# Shaping a minibinder against a DUF1905 domain-containing protein

The target, a DUF1905 domain-containing protein: MDRLHYRITAALWLYQGKAAWHFLTLPKAESDEIRFFSRDKRSAWGSLRVTATIGDTTWNTSLFPDSKLGAYVLPVKAEVRRRENIGAGDMVTVALEIAV

The starting design, a 63-residue minibinder: MSEEEKEKYKKMLKEMKKELEKKGLDDLDKLIYRILKEMLENGEDDDEEFVEVIEELYKIVMQ

The site lay across the target's strands, where Tyr15, Trp21, Phe23 and Phe64 formed an aromatic surface. Beside it, the target offered Trp45, a polar group of Ser47, Arg49 and Ser62, and a helix bearing Arg81 and Arg82. The binder laid helix 2 across the aromatic surface, while the following loop and helix 3 reached the target's helix.

All structures and outcomes here were computed predictions, and none was measured. Each step altered the working design, the highest-ranked sequence up to that point, and was compared with it. Residues belong to the binder unless identified as the target's.

## The margins of the aromatic surface

Step 1, p.Glu7Lys/p.Asp29Leu, ranked higher, and both changes entered the working design. Position 7 had no stable target contact in either form. Leu29 gave up the hydrogen bond from Asp29 to target Tyr15, and Ile32 also left that ring. Meanwhile, Leu31, Arg34 and Ile35 gained contacts with target Phe23, Phe64 and Pro75, respectively. Helix 2 may have settled more snugly, although neither change could be credited alone.

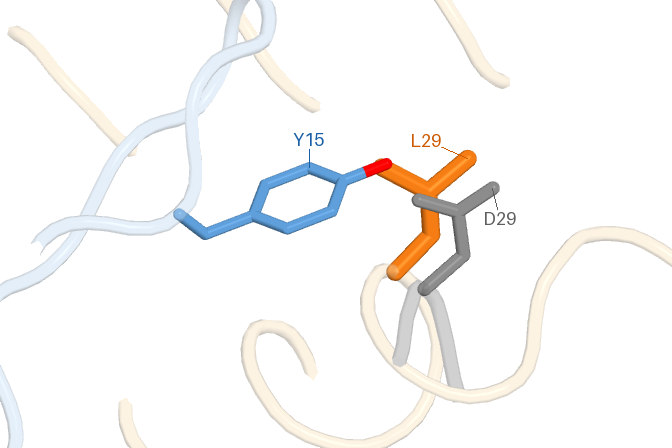
The p.Asp29Leu change beside target Tyr15, with the old side chain gray, the new one orange and the target residue blue. Throughout, dashed lines are the polar contacts of just the one model drawn; the text goes by what most predictions agree on, which may be fewer bonds.

Step 2, p.Asp27Tyr/p.Val53Trp, was predicted to be deleterious. Tyr27 rested against target Asp66 and Lys68, and Trp53 added a hydrogen bond to the backbone of target Ala20. However, the contacts just gained with target Phe23, Phe64 and Pro75 disappeared. Extra bulk at the margins may have unseated the middle of helix 2.

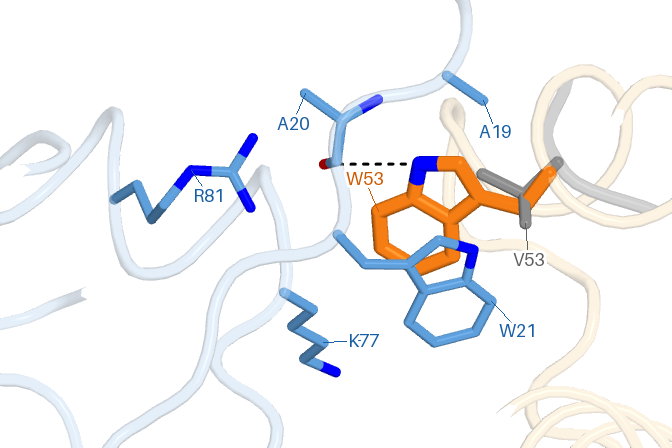
The p.Val53Trp change with target Ala19, Ala20, Trp21, Lys77 and Arg81.

In step 3, p.Glu44Met/p.Leu57Lys ranked far lower. Met44 touched target Thr61 but, lacking a charge, could not keep the salt bridge to target Arg49. Lys57 reached target Tyr15 and hydrogen-bonded to the backbone of target Ala19, while helix 2 shed the same contacts as in step 2. Either the lost ion pair or a new charge beside the aromatic surface could have been costly.

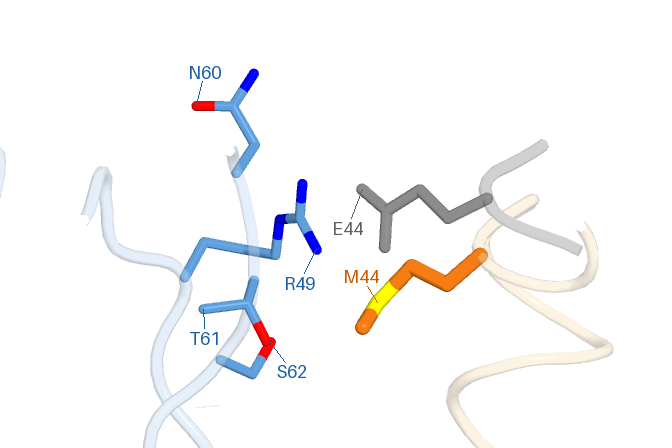
The p.Glu44Met change with target Arg49, Asn60, Thr61 and Ser62.

## The middle of helix 2

Step 4, p.Ile35Ser/p.Asp47Tyr, was predicted to be strongly deleterious, and the variant could not be placed reliably on the target. Ile35 had nestled among target Trp21, Phe23, Phe64 and Pro75, a hydrophobic setting poorly suited to a small, polar serine. Asp47 had hydrogen-bonded to the backbone of target Glu79, so its replacement may also have contributed.

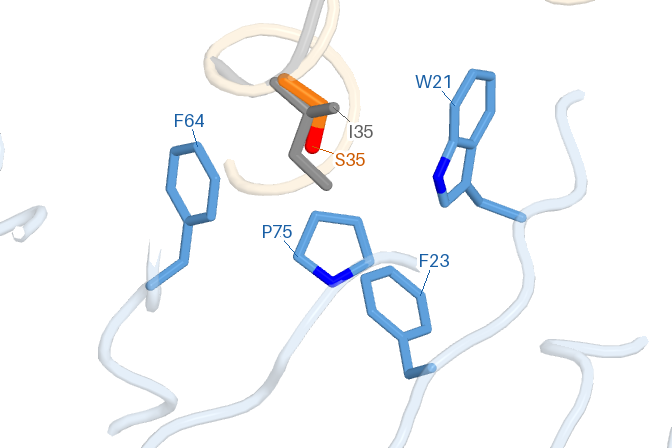
The p.Ile35Ser change, laid onto the earlier design's pose, among target Trp21, Phe23, Phe64 and Pro75.

With p.Glu38Pro alone, step 5 ranked far lower and yielded no trustworthy bound arrangement. Glu38 had hydrogen-bonded to target Ser47 and Ser62, paired with target Arg49 and leaned on target Phe64. Proline lacks both the carboxylate and the backbone amide hydrogen that a helix uses, so it probably removed the polar network and distorted helix 2 as well.

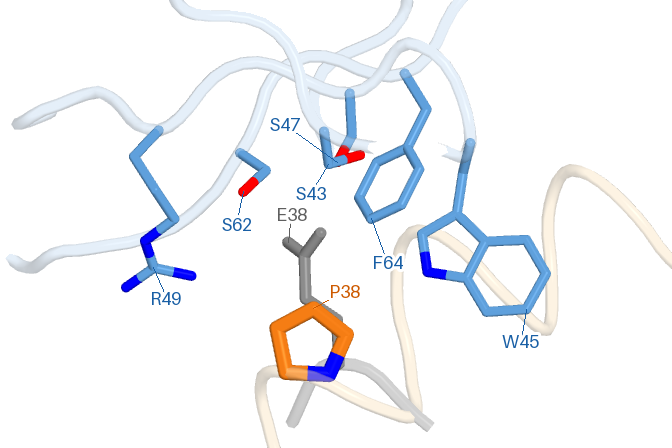
The p.Glu38Pro change, laid onto the earlier design's pose, near target Ser47, Arg49, Ser62 and Phe64.

Step 6, p.Arg34Tyr, was predicted to be beneficial and was carried forward. Tyr34 lay against target Trp45 and Phe64, just as Arg34 had. A flat, uncharged ring plausibly suited these aromatic partners better than a flexible, charged chain. Glu38 also gained a hydrogen bond to target Trp45, and Ile32 returned to target Tyr15.

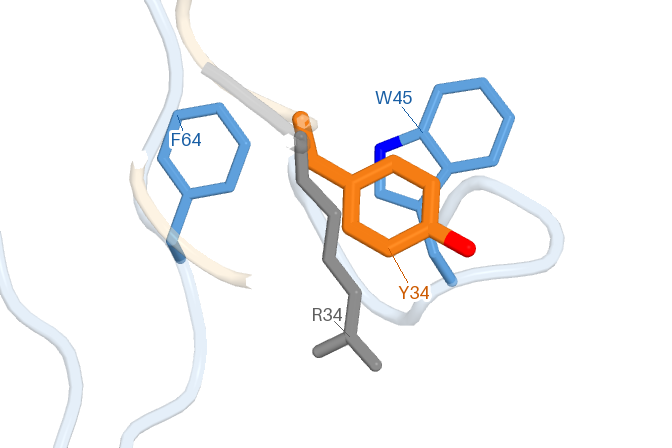
The p.Arg34Tyr change beside target Trp45 and Phe64.

Step 7 introduced p.Lys37Trp/p.Glu38Val and ranked far lower. Lys37 had touched target Trp45, whereas Trp37 found no lasting partner. Val38 still met target Phe64 but lost the polar bonds to target Trp45, Ser47, Arg49 and Ser62. Together with step 5, this suggested that position 38 needed its carboxylate, although the share due to Trp37 remained unknown.

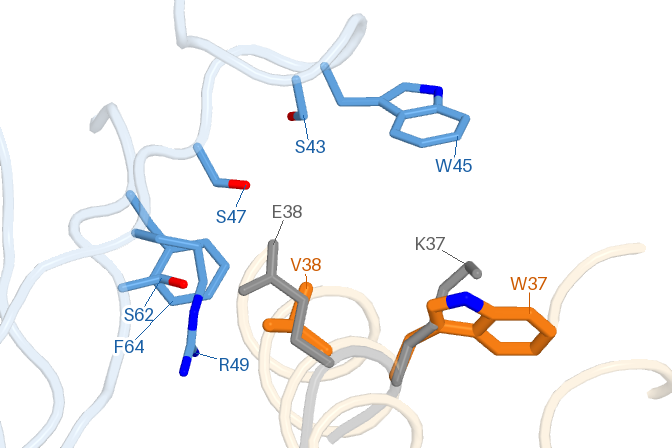
The p.Lys37Trp/p.Glu38Val changes with target Trp45, Ser47, Arg49, Ser62 and Phe64.

## The start of helix 2 and the body of helix 3

The pair p.Asp27Glu/p.Leu57Pro ranked lower in step 8. Glu27, much like Asp27, only grazed target Ser67. Position 57 switched from target Ala19 to target Trp21, and both Glu38 and Glu44 lost their salt bridges to target Arg49. A proline within helix 3 may have shifted the binder, but it was not tested separately.

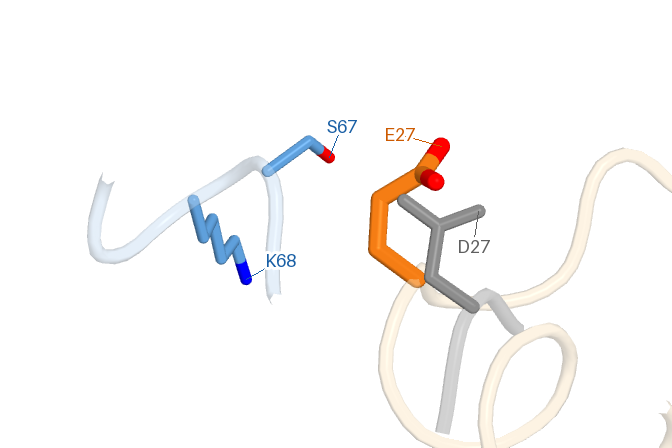
The p.Asp27Glu change near target Ser67 and Lys68.

Step 9, p.Phe50Tyr, was predicted to be neutral, leaving the working design as it was. Neither ring engaged the target consistently, which fitted the small consequence of adding a hydroxyl group.

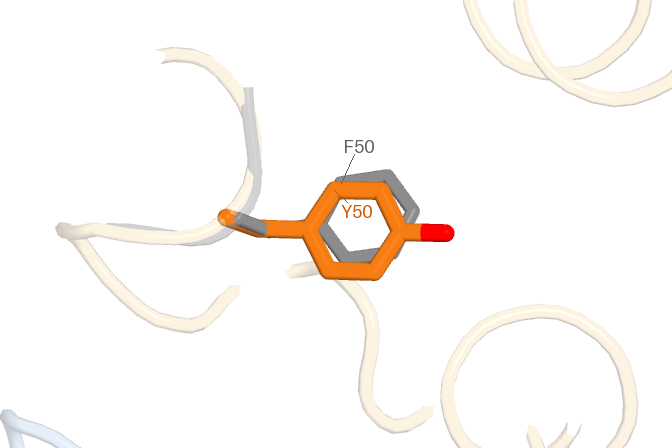
The p.Phe50Tyr change, with no target residue close enough to be drawn.

For step 10, p.Leu31Phe/p.Glu48Arg, the prediction was strongly deleterious, with no dependable placement of the binder. Leu31 had fitted against target Phe23 and Phe64, where a rigid ring may have been too large. Glu48 had paired with target Arg82, which an arginine would be expected to repel. Either effect might have accounted for the drop.

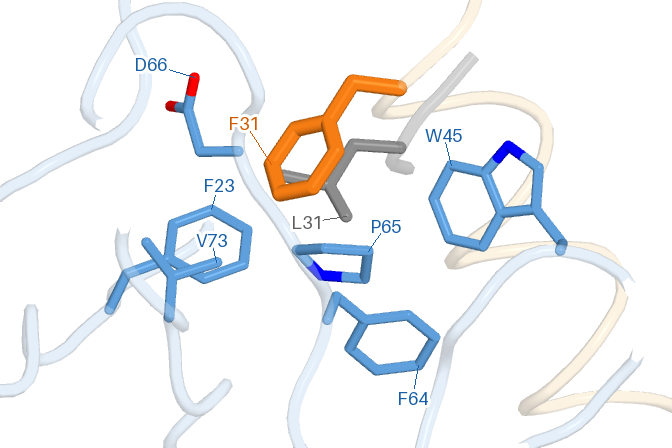
The p.Leu31Phe change with target Phe23, Trp45, Phe64 and Val73.

Step 11, p.Asp27Pro/p.Phe50Tyr, ranked higher, and both changes were kept. Neither new residue held a target contact, but Asp26, Leu31 and Leu36 gained contacts with target Tyr15, Val73 and Trp21, respectively. Because p.Phe50Tyr alone had been neutral in the same background, the gain pointed to Pro27, on its own or together with Tyr50. Proline is often comfortable at the start of a helix, where no amide hydrogen is needed, and it may have steadied this turn.

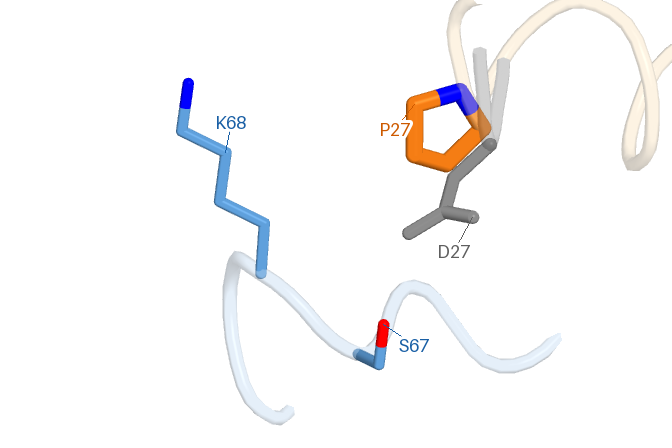
The p.Asp27Pro change near target Ser67 and Lys68.

## Around the target's Trp21 and its charged helix

Step 12, p.Asp26Lys/p.Ile35Leu, ranked far lower, and its bound position was uncertain. Asp26 had hydrogen-bonded to target Tyr15, and lysine reversed its charge. Leucine preserved the size and hydrophobicity of Ile35 but moved its branch point, possibly spoiling the fit among target Trp21, Phe23, Phe64 and Pro75. The two explanations could not be separated.

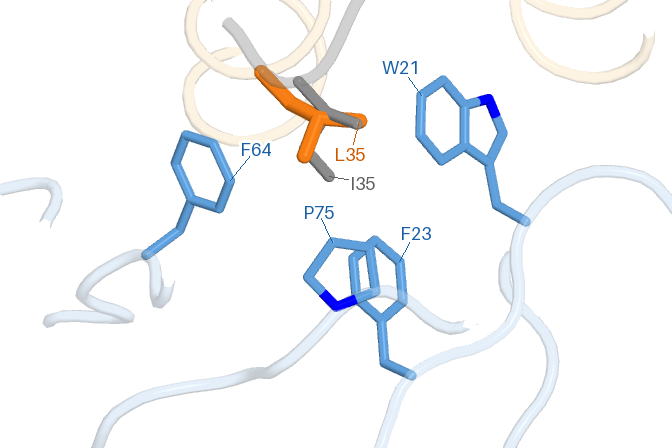
The p.Ile35Leu change among target Trp21, Phe23, Phe64 and Pro75.

In step 13, p.Leu36Tyr/p.Glu49Gln was predicted to be strongly deleterious. Tyr36 stayed against target Trp21, while Gln49 exchanged a salt bridge with target Arg81 for hydrogen bonds to that residue and the backbone of target Ala20. Leu28 left target Trp13, and Glu38 lost its ion pair with target Arg49. Crowding at position 36 and weaker charge pairing were both plausible causes.

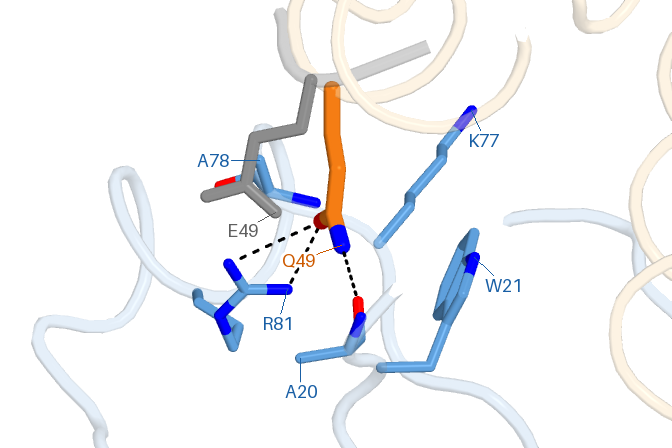
The p.Glu49Gln change with target Ala20, Trp21, Lys77, Ala78 and Arg81.

Step 14 combined p.Glu48Tyr/p.Ile60Leu and ranked far lower. Both positions disengaged, with Tyr48 giving up the salt bridge to target Arg82 and Leu60 the contact with target Lys18. Asp46 came close to the like-charged target Glu79, and helix 2 lost contacts with target Phe23, Trp45 and Phe64. The disturbance thus appeared to spread inward from the rim.

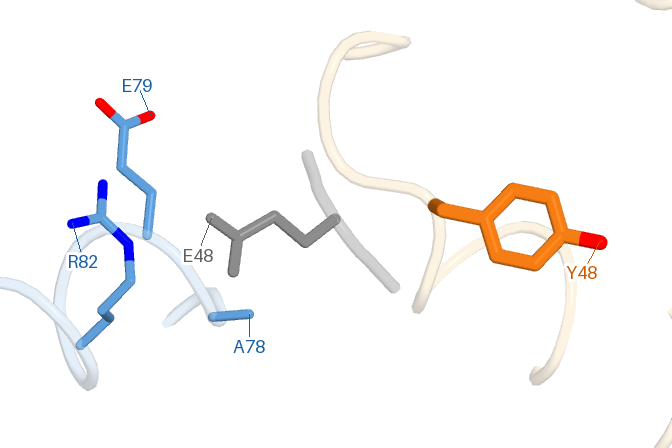
The p.Glu48Tyr change near target Ala78, Glu79 and Arg82.

Step 15, p.Leu29Val/p.Glu48Pro, was predicted to be deleterious. Leu29 had by then settled against target Tyr15, which the shorter valine scarcely reached. Pro48 touched target Ala78 but could not pair with target Arg82. Every replacement of Glu48 had now accompanied a drop, suggesting that its charge mattered, although each had come with a second change.

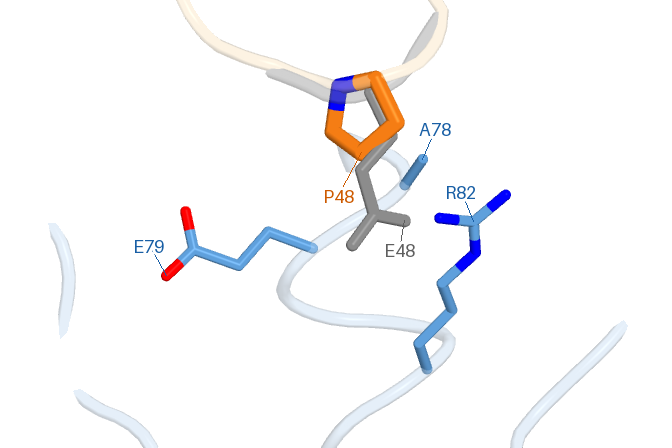
The p.Glu48Pro change near target Ala78, Glu79 and Arg82.

## The two tips of helix 2

With p.Leu28Asn/p.Lys59Glu, step 16 ranked lower. Leu28 had spanned target Trp13 and Tyr15, but Asn28 kept only the latter, and Glu59 merely brushed target Lys18. Asp26 gained a salt bridge to target Lys68, yet it withdrew from target Tyr15, as did Leu29 and Ile32. The new ion pair apparently did not compensate for the reduced aromatic contact.

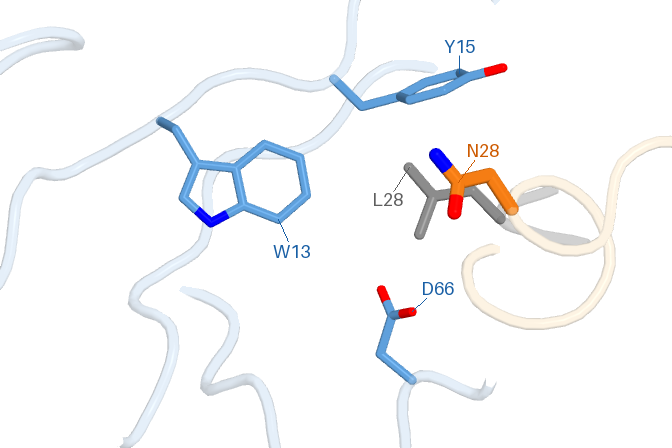
The p.Leu28Asn change with target Trp13, Tyr15 and Asp66.

Step 17, p.Asn42Glu, was predicted to be strongly deleterious. Both side chains only skimmed target Arg49, so the added charge formed no salt bridge. Farther away, Leu31, Ile32 and Tyr34 lost contacts with target Phe23, Trp21 and Phe64, respectively. The local contacts did not explain so large an effect.

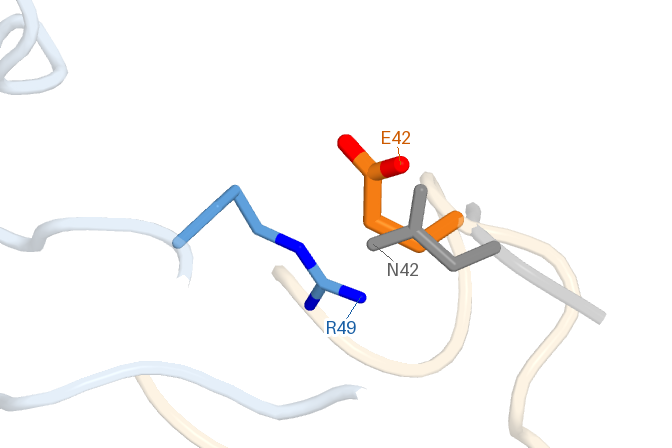
The p.Asn42Glu change beside target Arg49.

## The whole interface

The best design came from step 11 and ranked far higher than the start. It carried p.Glu7Lys/p.Asp27Pro/p.Asp29Leu/p.Arg34Tyr/p.Phe50Tyr.

Its sequence: MSEEEKKKYKKMLKEMKKELEKKGLDPLLKLIYYILKEMLENGEDDDEEYVEVIEELYKIVMQ

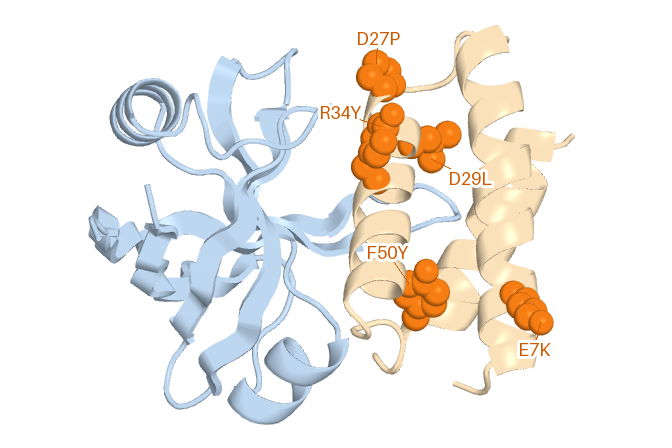
The final complex, with the target pale blue, the binder pale orange and the side chains that differ from the start shown as orange spheres.

The predictions favored a hydrophobic face on helix 2. Ile35 sat among target Trp21, Phe23, Phe64 and Pro75, supported by the aliphatic Leu28, Leu29, Leu31, Ile32 and Leu36, while an aromatic Tyr34 met target Trp45 and Phe64. Around that face, they favored well-placed acids: Glu38 in its hydrogen-bond network, Glu38 and Glu44 at target Arg49, Glu48 at target Arg82 and Glu49 at target Arg81. On helix 3, the aliphatic Val53, Leu57 and Ile60 covered the target's loop at Lys18 and Ala19.

The predictions accepted proline at the start of helix 2 but disfavored variants with proline at position 38 or 57. They also disfavored an acid at position 42, and variants that removed the paired glutamates, replaced Ile35 or put larger rings at positions 31, 36 or 53. The evidence was most direct at positions 34, 38 and 42, which were changed singly; the other preferences were inferred from paired changes.